# Fitting an Antibody Around a Tyrosine and Its Neighbours

A tyrosine at the end of a strand, followed directly by an arginine, marked this site on a DUF4258 domain-containing protein from unclassified Candidatus Saccharibacteria. The binder was an antibody Fv, numbered sequentially along each chain. All structures and binding changes described here were predicted by computation, not observed.

Target sequence, possibly a single domain: MKIVFSDHAAAQLKNRPRIKREMVLAAINAPDAATASYRNRTLYRKQFDGETLEVVTTTEDDKIIVVTEYFLEQT

Starting Fv: VH: EVQLVQSGAEVKKPGESLRISCKGSGYTSPAYIIEWVRQMPGKGLEWMGDIDNDNGEINYSPSFQGHVTISADKSISTAYLQWSSLKASDTAMYYCARFPIPASYQKYYWGQGTLVTVSS VL: DIVMTQTPLSLPVTPGEPASISCKSSQSLLNSGVNVSGLTWYLQKPGQSPQLLIYWASDRYSGVPDRFSGSGSGTDFTLKISRVEAEDVGVYYCQNQFSDWGTFGQGTKLEIK

Here is the predicted structure of the unmutated complex.
Amino acid sequence: MKIVFSDHAAAQLKNRPRIKREMVLAAINAPDAATASYRNRTLYRKQFDGETLEVVTTTEDDKIIVVTEYFLEQT
Amino acid sequence: EVQLVQSGAEVKKPGESLRISCKGSGYTSPAYIIEWVRQMPGKGLEWMGDIDNDNGEINYSPSFQGHVTISADKSISTAYLQWSSLKASDTAMYYCARFPIPASYQKYYWGQGTLVTVSS
Amino acid sequence: DIVMTQTPLSLPVTPGEPASISCKSSQSLLNSGVNVSGLTWYLQKPGQSPQLLIYWASDRYSGVPDRFSGSGSGTDFTLKISRVEAEDVGVYYCQNQFSDWGTFGQGTKLEIK
């Protein structure tokens, strides 16, 4: 399955230097958890150094489109 | 917790403009959707449209497209529903709702409703 | 556009008895990536805002009693109440959260007979 970054997601990587492209790919390929979200999106979560990265994706044809990515805030 | 507080009830005349608001607090994720729902007196829930808080994308129900404007101000966590010219048939309760982020963080919340009464 | 059809529209129930509400969508709500369906159930009690009961077809929201359960996948969904209590009175709605257009079912009014 090919993974493609949306323009929004690519721009956010530049604005969020703590998030590396390889971390996003790792979260999609080997998530700690995955769940569905609004508008047929899929959310992948993976821990990095005690923080949870969440990657929001959608599927188009046979590609996974990265919509956005961010670290979850602690509760 | 996440709280959605809507602006107060409105009594208006046909042809007047109106903007109602839905303010959120208790932020748990940067990616969420605020939707607007109409409930006419004695009737069911009708989805009017929504706005994606992260990318600003707006969707309208075909029944409401061109009749209302959905917008948001991210800096104050507020979504808006606006009419340029109200009709008597716009008399209804209007709810906003914040839609789910993943289960471990999900705080589903509805606003308390804003009653809009449009009469001559 | 996805049409959501609820049955029955009126559901009189004797307290302590089970209740079942059906919701059908005109298109599949299945997210094949994680194999869950984007279907949400709400209860609107008289004079109140809607409150969430079930999300993703079967996940019970925090604080919702375990007598409420959701099931189904794709196009056919069911909400069950194992033992109806007086506080369960109100109108139940299903909502599609799969597509860009989050349509509601017509509602099912549950009342004590």

Initially, target Y38 was surrounded by heavy-chain I33, E35, D50 and F99 and light-chain Q97. Heavy-chain D50 and D52 formed salt bridges with target R39 and R41, respectively. Each step was compared with the template, the best design up to that point.

## The loops from both chains

Step 1 made the light-chain replacement F98L in CDR-L3, where phenylalanine lay against target N40 and shared a backbone hydrogen bond with it. With this variant, binding was expected to stay about level, and the template was kept. Leucine could not be placed reliably, so the structure offered no explanation.

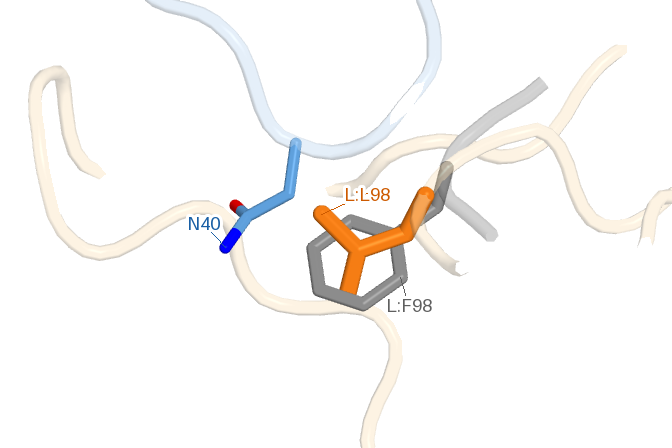
Light-chain F98L beside target N40, with the old side chain gray, the new one orange and the target blue. Throughout, dashed lines are the polar contacts of just the one model drawn; only those that persist from model to model count as bonds in the text.

Step 2 combined heavy-chain A103S in CDR-H3 with light-chain G33K in CDR-L1. Neither original residue had a stable target contact. The pair was predicted to benefit binding and entered the template. Serine brushed target R45, while lysine grazed M1, T42, Y44, T59 and I64. Both may have extended the interface, but such faint contacts did not establish which mattered.

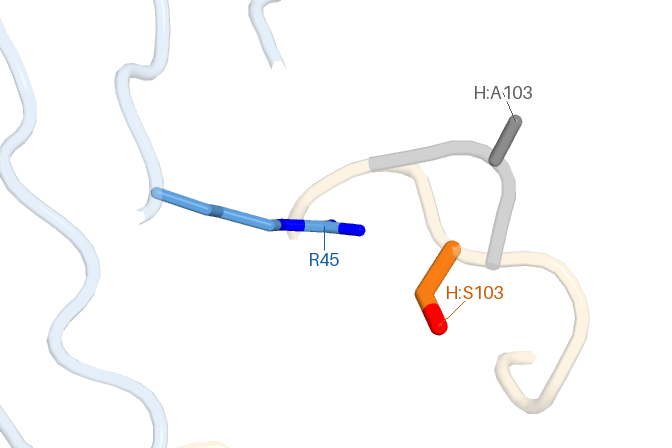
Heavy-chain A103S beside target R45.

Step 3 paired heavy-chain Y108I in CDR-H3 with light-chain S99Q in CDR-L3. The tyrosine had only skimmed target Y38, and the serine R39. The computed result was a gain in affinity, and both were carried forward. Isoleucine now packed against Y38, whereas glutamine only grazed R39 and N40. Heavy-chain I101 also gained packing on Y38 and a backbone hydrogen bond to S37. Closer enclosure of the target ring was a plausible cause, although neither replacement was isolated.

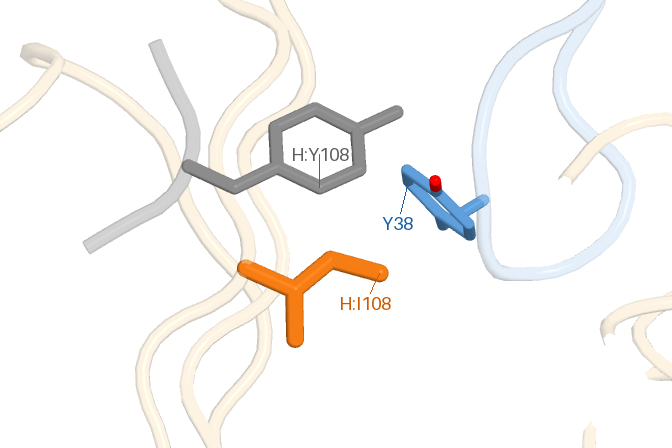
Heavy-chain Y108I beside target Y38.

Step 4 introduced heavy-chain I101L and S103F. Besides its bond to S37, I101 had packed against target Y38 and V56, and S103 by now hydrogen-bonded to target E54 through both backbone and side chain. Binding was expected to decrease sharply, so the template stood. Leucine merely brushed R41 and Y70, and phenylalanine lay against S37 and Y38. CDR-H3 had apparently shifted and lost its polar anchors, including one that required a side-chain hydroxyl.

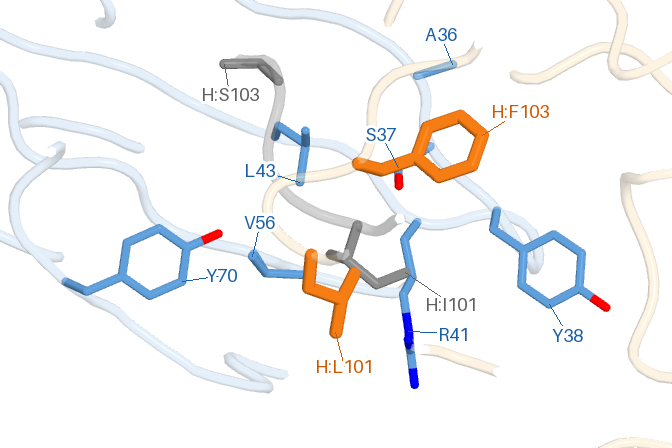
Heavy-chain I101L and S103F among target S37, Y38, R41, V56 and Y70.

## The flank at Y70 and H8

Step 5 made heavy-chain A31L in CDR-H1, where alanine no longer touched the target consistently. For predicted binding, the replacement was beneficial, and it joined the template. Leucine packed against target Y70, probably because its longer nonpolar side chain spanned a gap that a methyl group could not reliably fill.

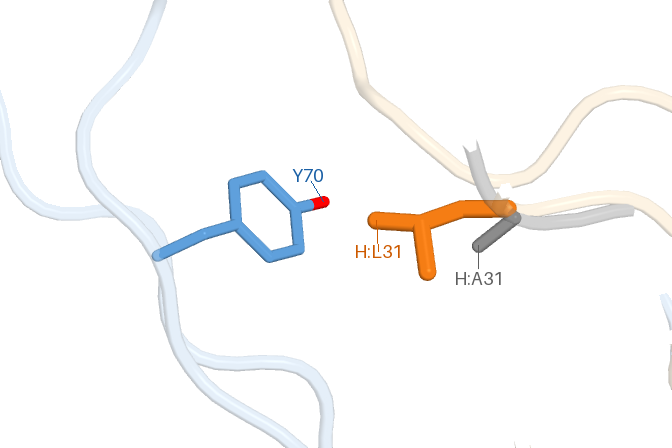
Heavy-chain A31L beside target Y70.

Step 6 combined heavy-chain L31W, F99M and P102F. L31 and P102 had rested against target Y70, and F99 against Y38. The model returned a large loss in affinity, and the variant was discarded. All kept their partners, and tryptophan also reached V56 and T68, but heavy-chain I101 lost its packing on Y38 and S103 its backbone bond to E54. The added bulk may have displaced CDR-H3, though the methionine could also have contributed.

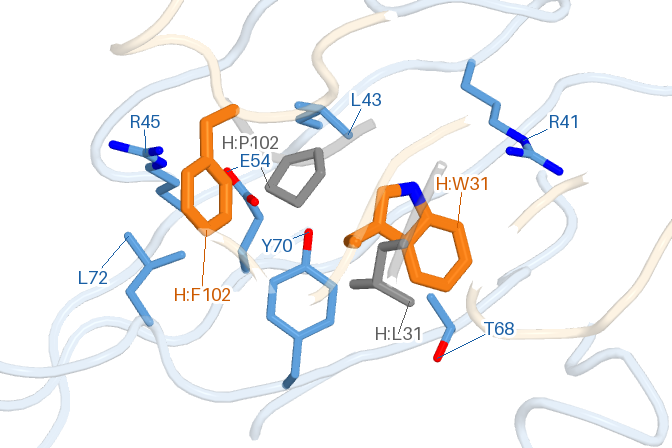
Heavy-chain P102F and L31W near target L43, E54, T68 and Y70.

Step 7 made heavy-chain D50H and D54N in CDR-H2. D50 had been salt-bridged to target R39, while D54 packed against and hydrogen-bonded to H8. Binding was expected to fall below that of the template, which was retained. Asparagine preserved the H8 contacts, and histidine met R39 through packing and a hydrogen bond. Removing negative charge near a basic patch was a likely cost, even though heavy-chain E35 took up a salt bridge to R39.

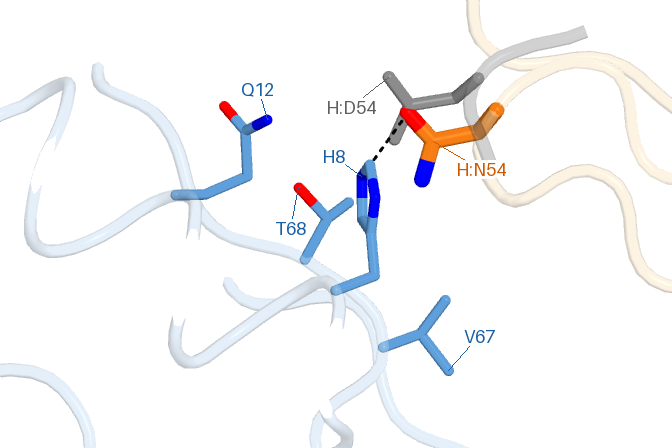
Heavy-chain D54N near target H8, Q12, V67 and T68.

Step 8 paired heavy-chain N55E in CDR-H2 with Q106L in CDR-H3. N55 had lain against target H8, and Q106 had just reached Y38. The pair was predicted to harm binding and was dropped. Glutamate added a hydrogen bond to the H8 backbone, and the leucine backbone bonded to Y38. However, heavy-chain D52 lost its salt bridge to R41 and E57 its backbone bond to R39, losses that may have outweighed the additions.

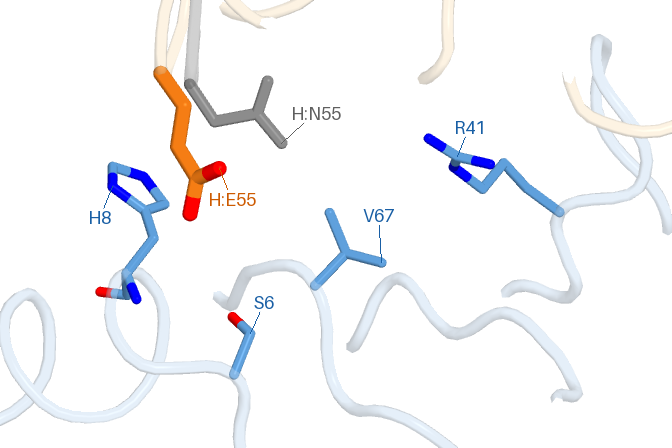
Heavy-chain N55E near target S6, H8, R41 and V67.

## The turn from Y38 to R41

Step 9 tried light-chain F98L on the current template, where phenylalanine still packed against target N40 and bonded to its backbone. The computed affinity was essentially unchanged, and the template stayed. Leucine kept both interactions, although heavy-chain E57 and I101 lost some contacts. The aromatic ring seemed dispensable here, as was reasonable for a hydrogen bond made by the main chain.

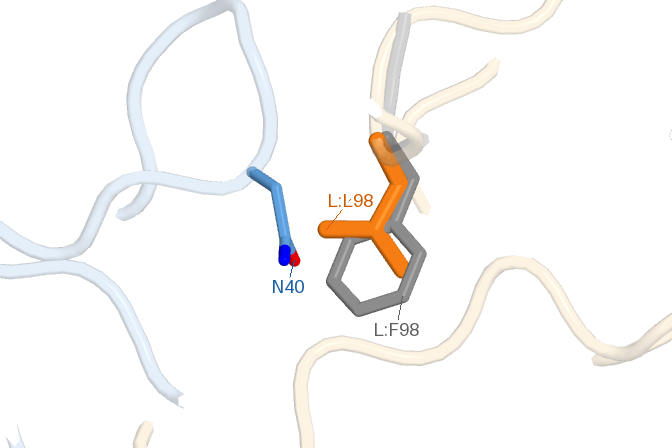
Light-chain F98L beside target N40.

Step 10 combined heavy-chain D50V, E57Q and F99M. D50 had held target R39 by a salt bridge, E57 had held it by a backbone hydrogen bond, and F99 had packed on Y38. Binding was expected to drop steeply, and none was adopted. Valine made no lasting contact, glutamine scarcely reached R39, and methionine stayed against Y38. Neutralizing both acids probably deprived the arginine of its partners, though heavy-chain S103 also lost its hold on E54.

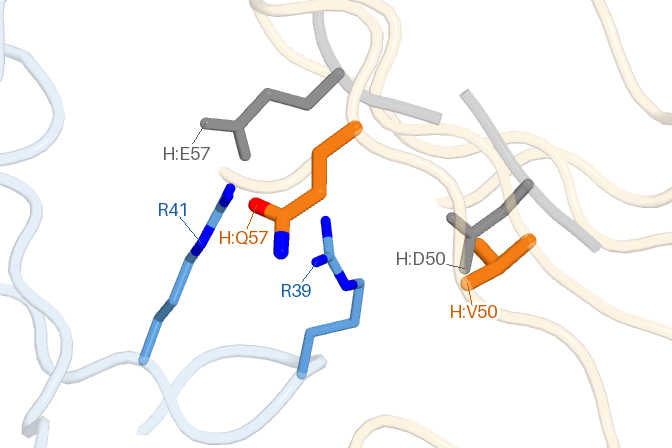
Heavy-chain E57Q and D50V near target R39 and R41.

Step 11 made heavy-chain I108T, at a residue packed against target Y38. This replacement alone was predicted to be very harmful and was rejected. Threonine made no stable contact, and heavy-chain P100 and I101 also came away from Y38. Threonine is branched like isoleucine but smaller and polar, which suggested that a well-fitted nonpolar group here supported the surrounding packing.

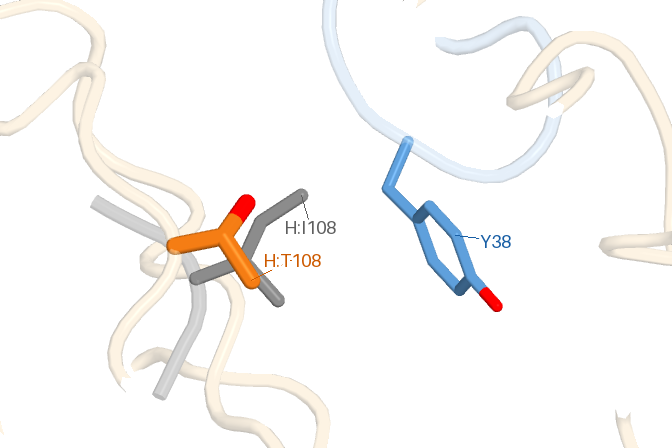
Heavy-chain I108T beside target Y38.

Step 12 paired heavy-chain D52S with P102T. The aspartate had formed a salt bridge with target R41, and the proline had rested on Y70. The prediction was a loss in affinity, leaving the template unchanged. Serine lost touch with the target, threonine hydrogen-bonded to E54, and heavy-chain D54 let go of H8. The new bond apparently could not repay the lost charge pairing and packing.

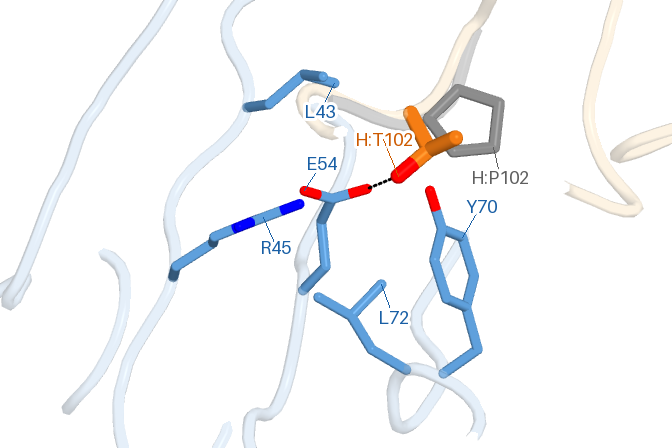
Heavy-chain P102T near target L43, R45, E54, Y70 and L72.

## CDR-H3 and the strand leading to Y38

Step 13 made heavy-chain F99N and P100V, both at residues packed against target Y38. Binding was expected to decrease greatly, and the template was kept. Asparagine only grazed the ring, and valine had no consistent contact. The pair probably stripped nonpolar cover from Y38, and removing proline may also have loosened the loop.

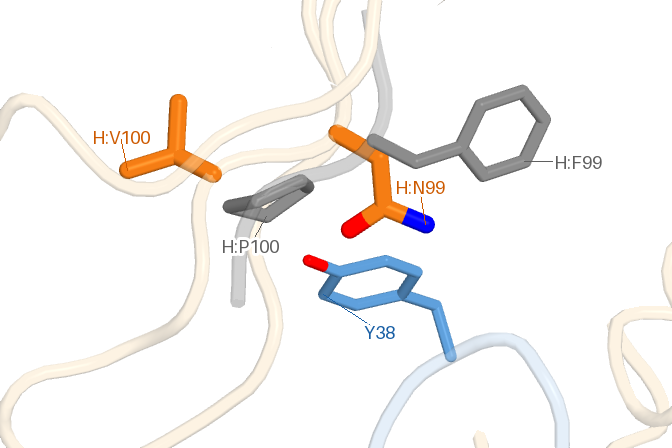
Heavy-chain P100V and F99N beside target Y38.

Step 14 combined heavy-chain I101Y with light-chain F98L and Q99S, the latter restoring the starting serine. I101 had contacted target S37, Y38 and V56, F98 had packed and bonded at N40, and Q99 had brushed N40. The combination was predicted to be beneficial and became the template. Tyrosine kept the S37 backbone bond and V56 packing, leucine kept only the N40 packing, and serine grazed R39 and N40. Heavy-chain Q106 gained hydrogen bonds to S37 and the A36 backbone, so a better-seated CDR-H3 was a possible explanation. F98L had been neutral alone, but the credit could not be assigned to any single replacement.

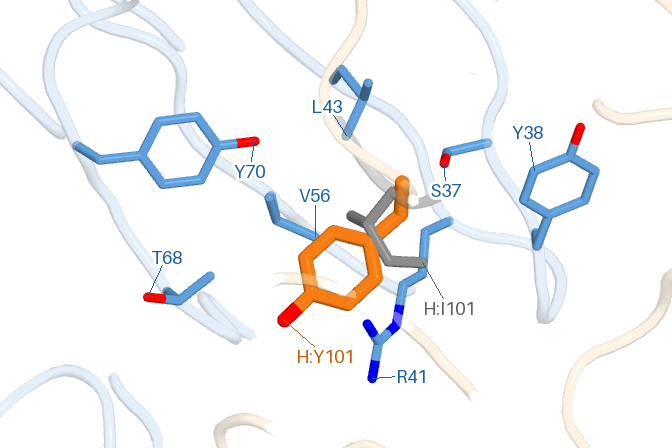
Heavy-chain I101Y among target S37, Y38, R41, V56 and Y70.

Step 15 paired heavy-chain S104G with light-chain N31M in CDR-L1. The serine had skimmed target L72, while the asparagine hydrogen-bonded to T42 and the R41 backbone. The model gave a large loss in affinity, and both were set aside. Glycine made no stable contact, methionine packed on A36, and heavy-chain Q106 lost its bonds to A36 and S37. Methionine could not reproduce the amide's hydrogen bonds, and glycine may have made CDR-H3 too flexible.

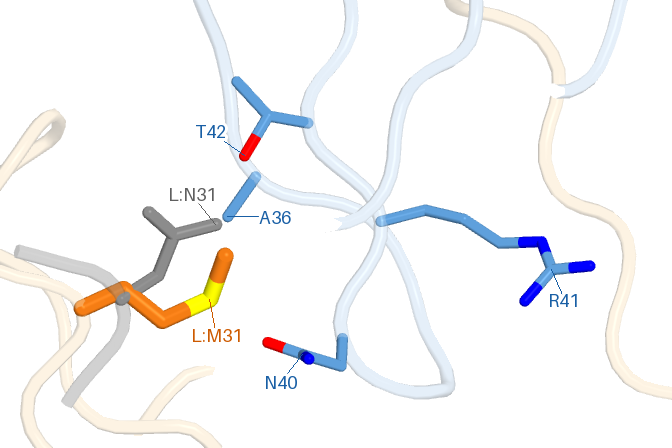
Light-chain N31M near target A36, N40, R41 and T42.

Step 16 made heavy-chain F99L, at the phenylalanine lying against target Y38. Binding was expected to decrease, and the template was retained. Leucine still packed on Y38, but heavy-chain Y101 and Q106 lost hydrogen bonds to S37, and E57 lost a salt bridge it had formed with R39. The broad ring probably held this region in register, consistent with the predicted losses in every variant carrying methionine or asparagine there.

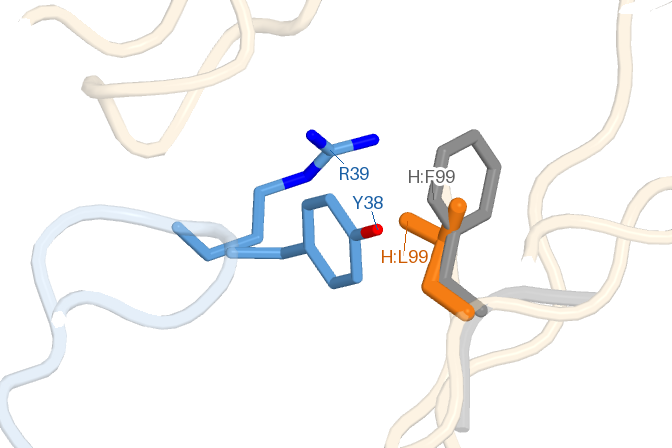
Heavy-chain F99L beside target Y38 and R39.

## The whole interface

The best design came from step 14. It was predicted to bind far better than the starting Fv, with a confidently modelled interface, and carried heavy-chain A31L, I101Y, A103S and Y108I and light-chain G33K and F98L.

Final Fv: VH: EVQLVQSGAEVKKPGESLRISCKGSGYTSPLYIIEWVRQMPGKGLEWMGDIDNDNGEINYSPSFQGHVTISADKSISTAYLQWSSLKASDTAMYYCARFPYPSSYQKIYWGQGTLVTVSS VL: DIVMTQTPLSLPVTPGEPASISCKSSQSLLNSKVNVSGLTWYLQKPGQSPQLLIYWASDRYSGVPDRFSGSGSGTDFTLKISRVEAEDVGVYYCQNQLSDWGTFGQGTKLEIK

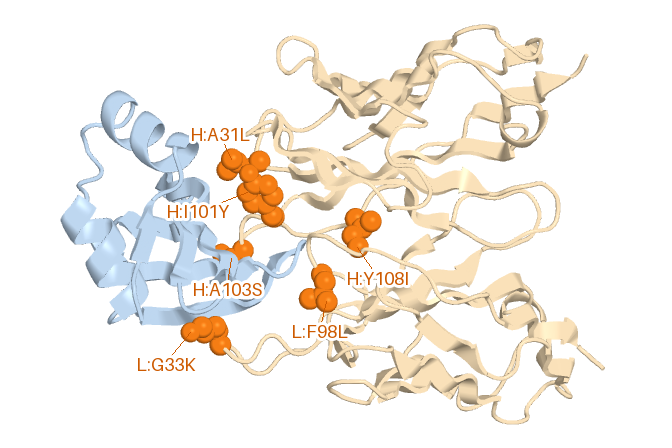
The final complex, with the target pale blue, the binder pale orange and side chains that differ from the start shown as orange spheres.

The predictions favored a close nonpolar enclosure for target Y38, with phenylalanine at heavy-chain 99 and isoleucine at 108, and leucine at heavy-chain 31 to reach target Y70. Each of these preferences was supported by a single replacement. Light-chain 98 accepted either phenylalanine or leucine.

On evidence from combined replacements, they also favored acids at heavy-chain 50 and 57 for target R39 and at 52 for R41. The best design had hydrogen-bonding side chains at heavy-chain 103 for target E54, heavy-chain 106 for A36 and S37, and light-chain 31 for R41 and T42, with heavy-chain Y101 against V56. The changes to avoid, by these predictions, were neutralizing those acids, making the polar anchors hydrophobic, crowding Y70 with large aromatics, and shrinking heavy-chain F99 or I108.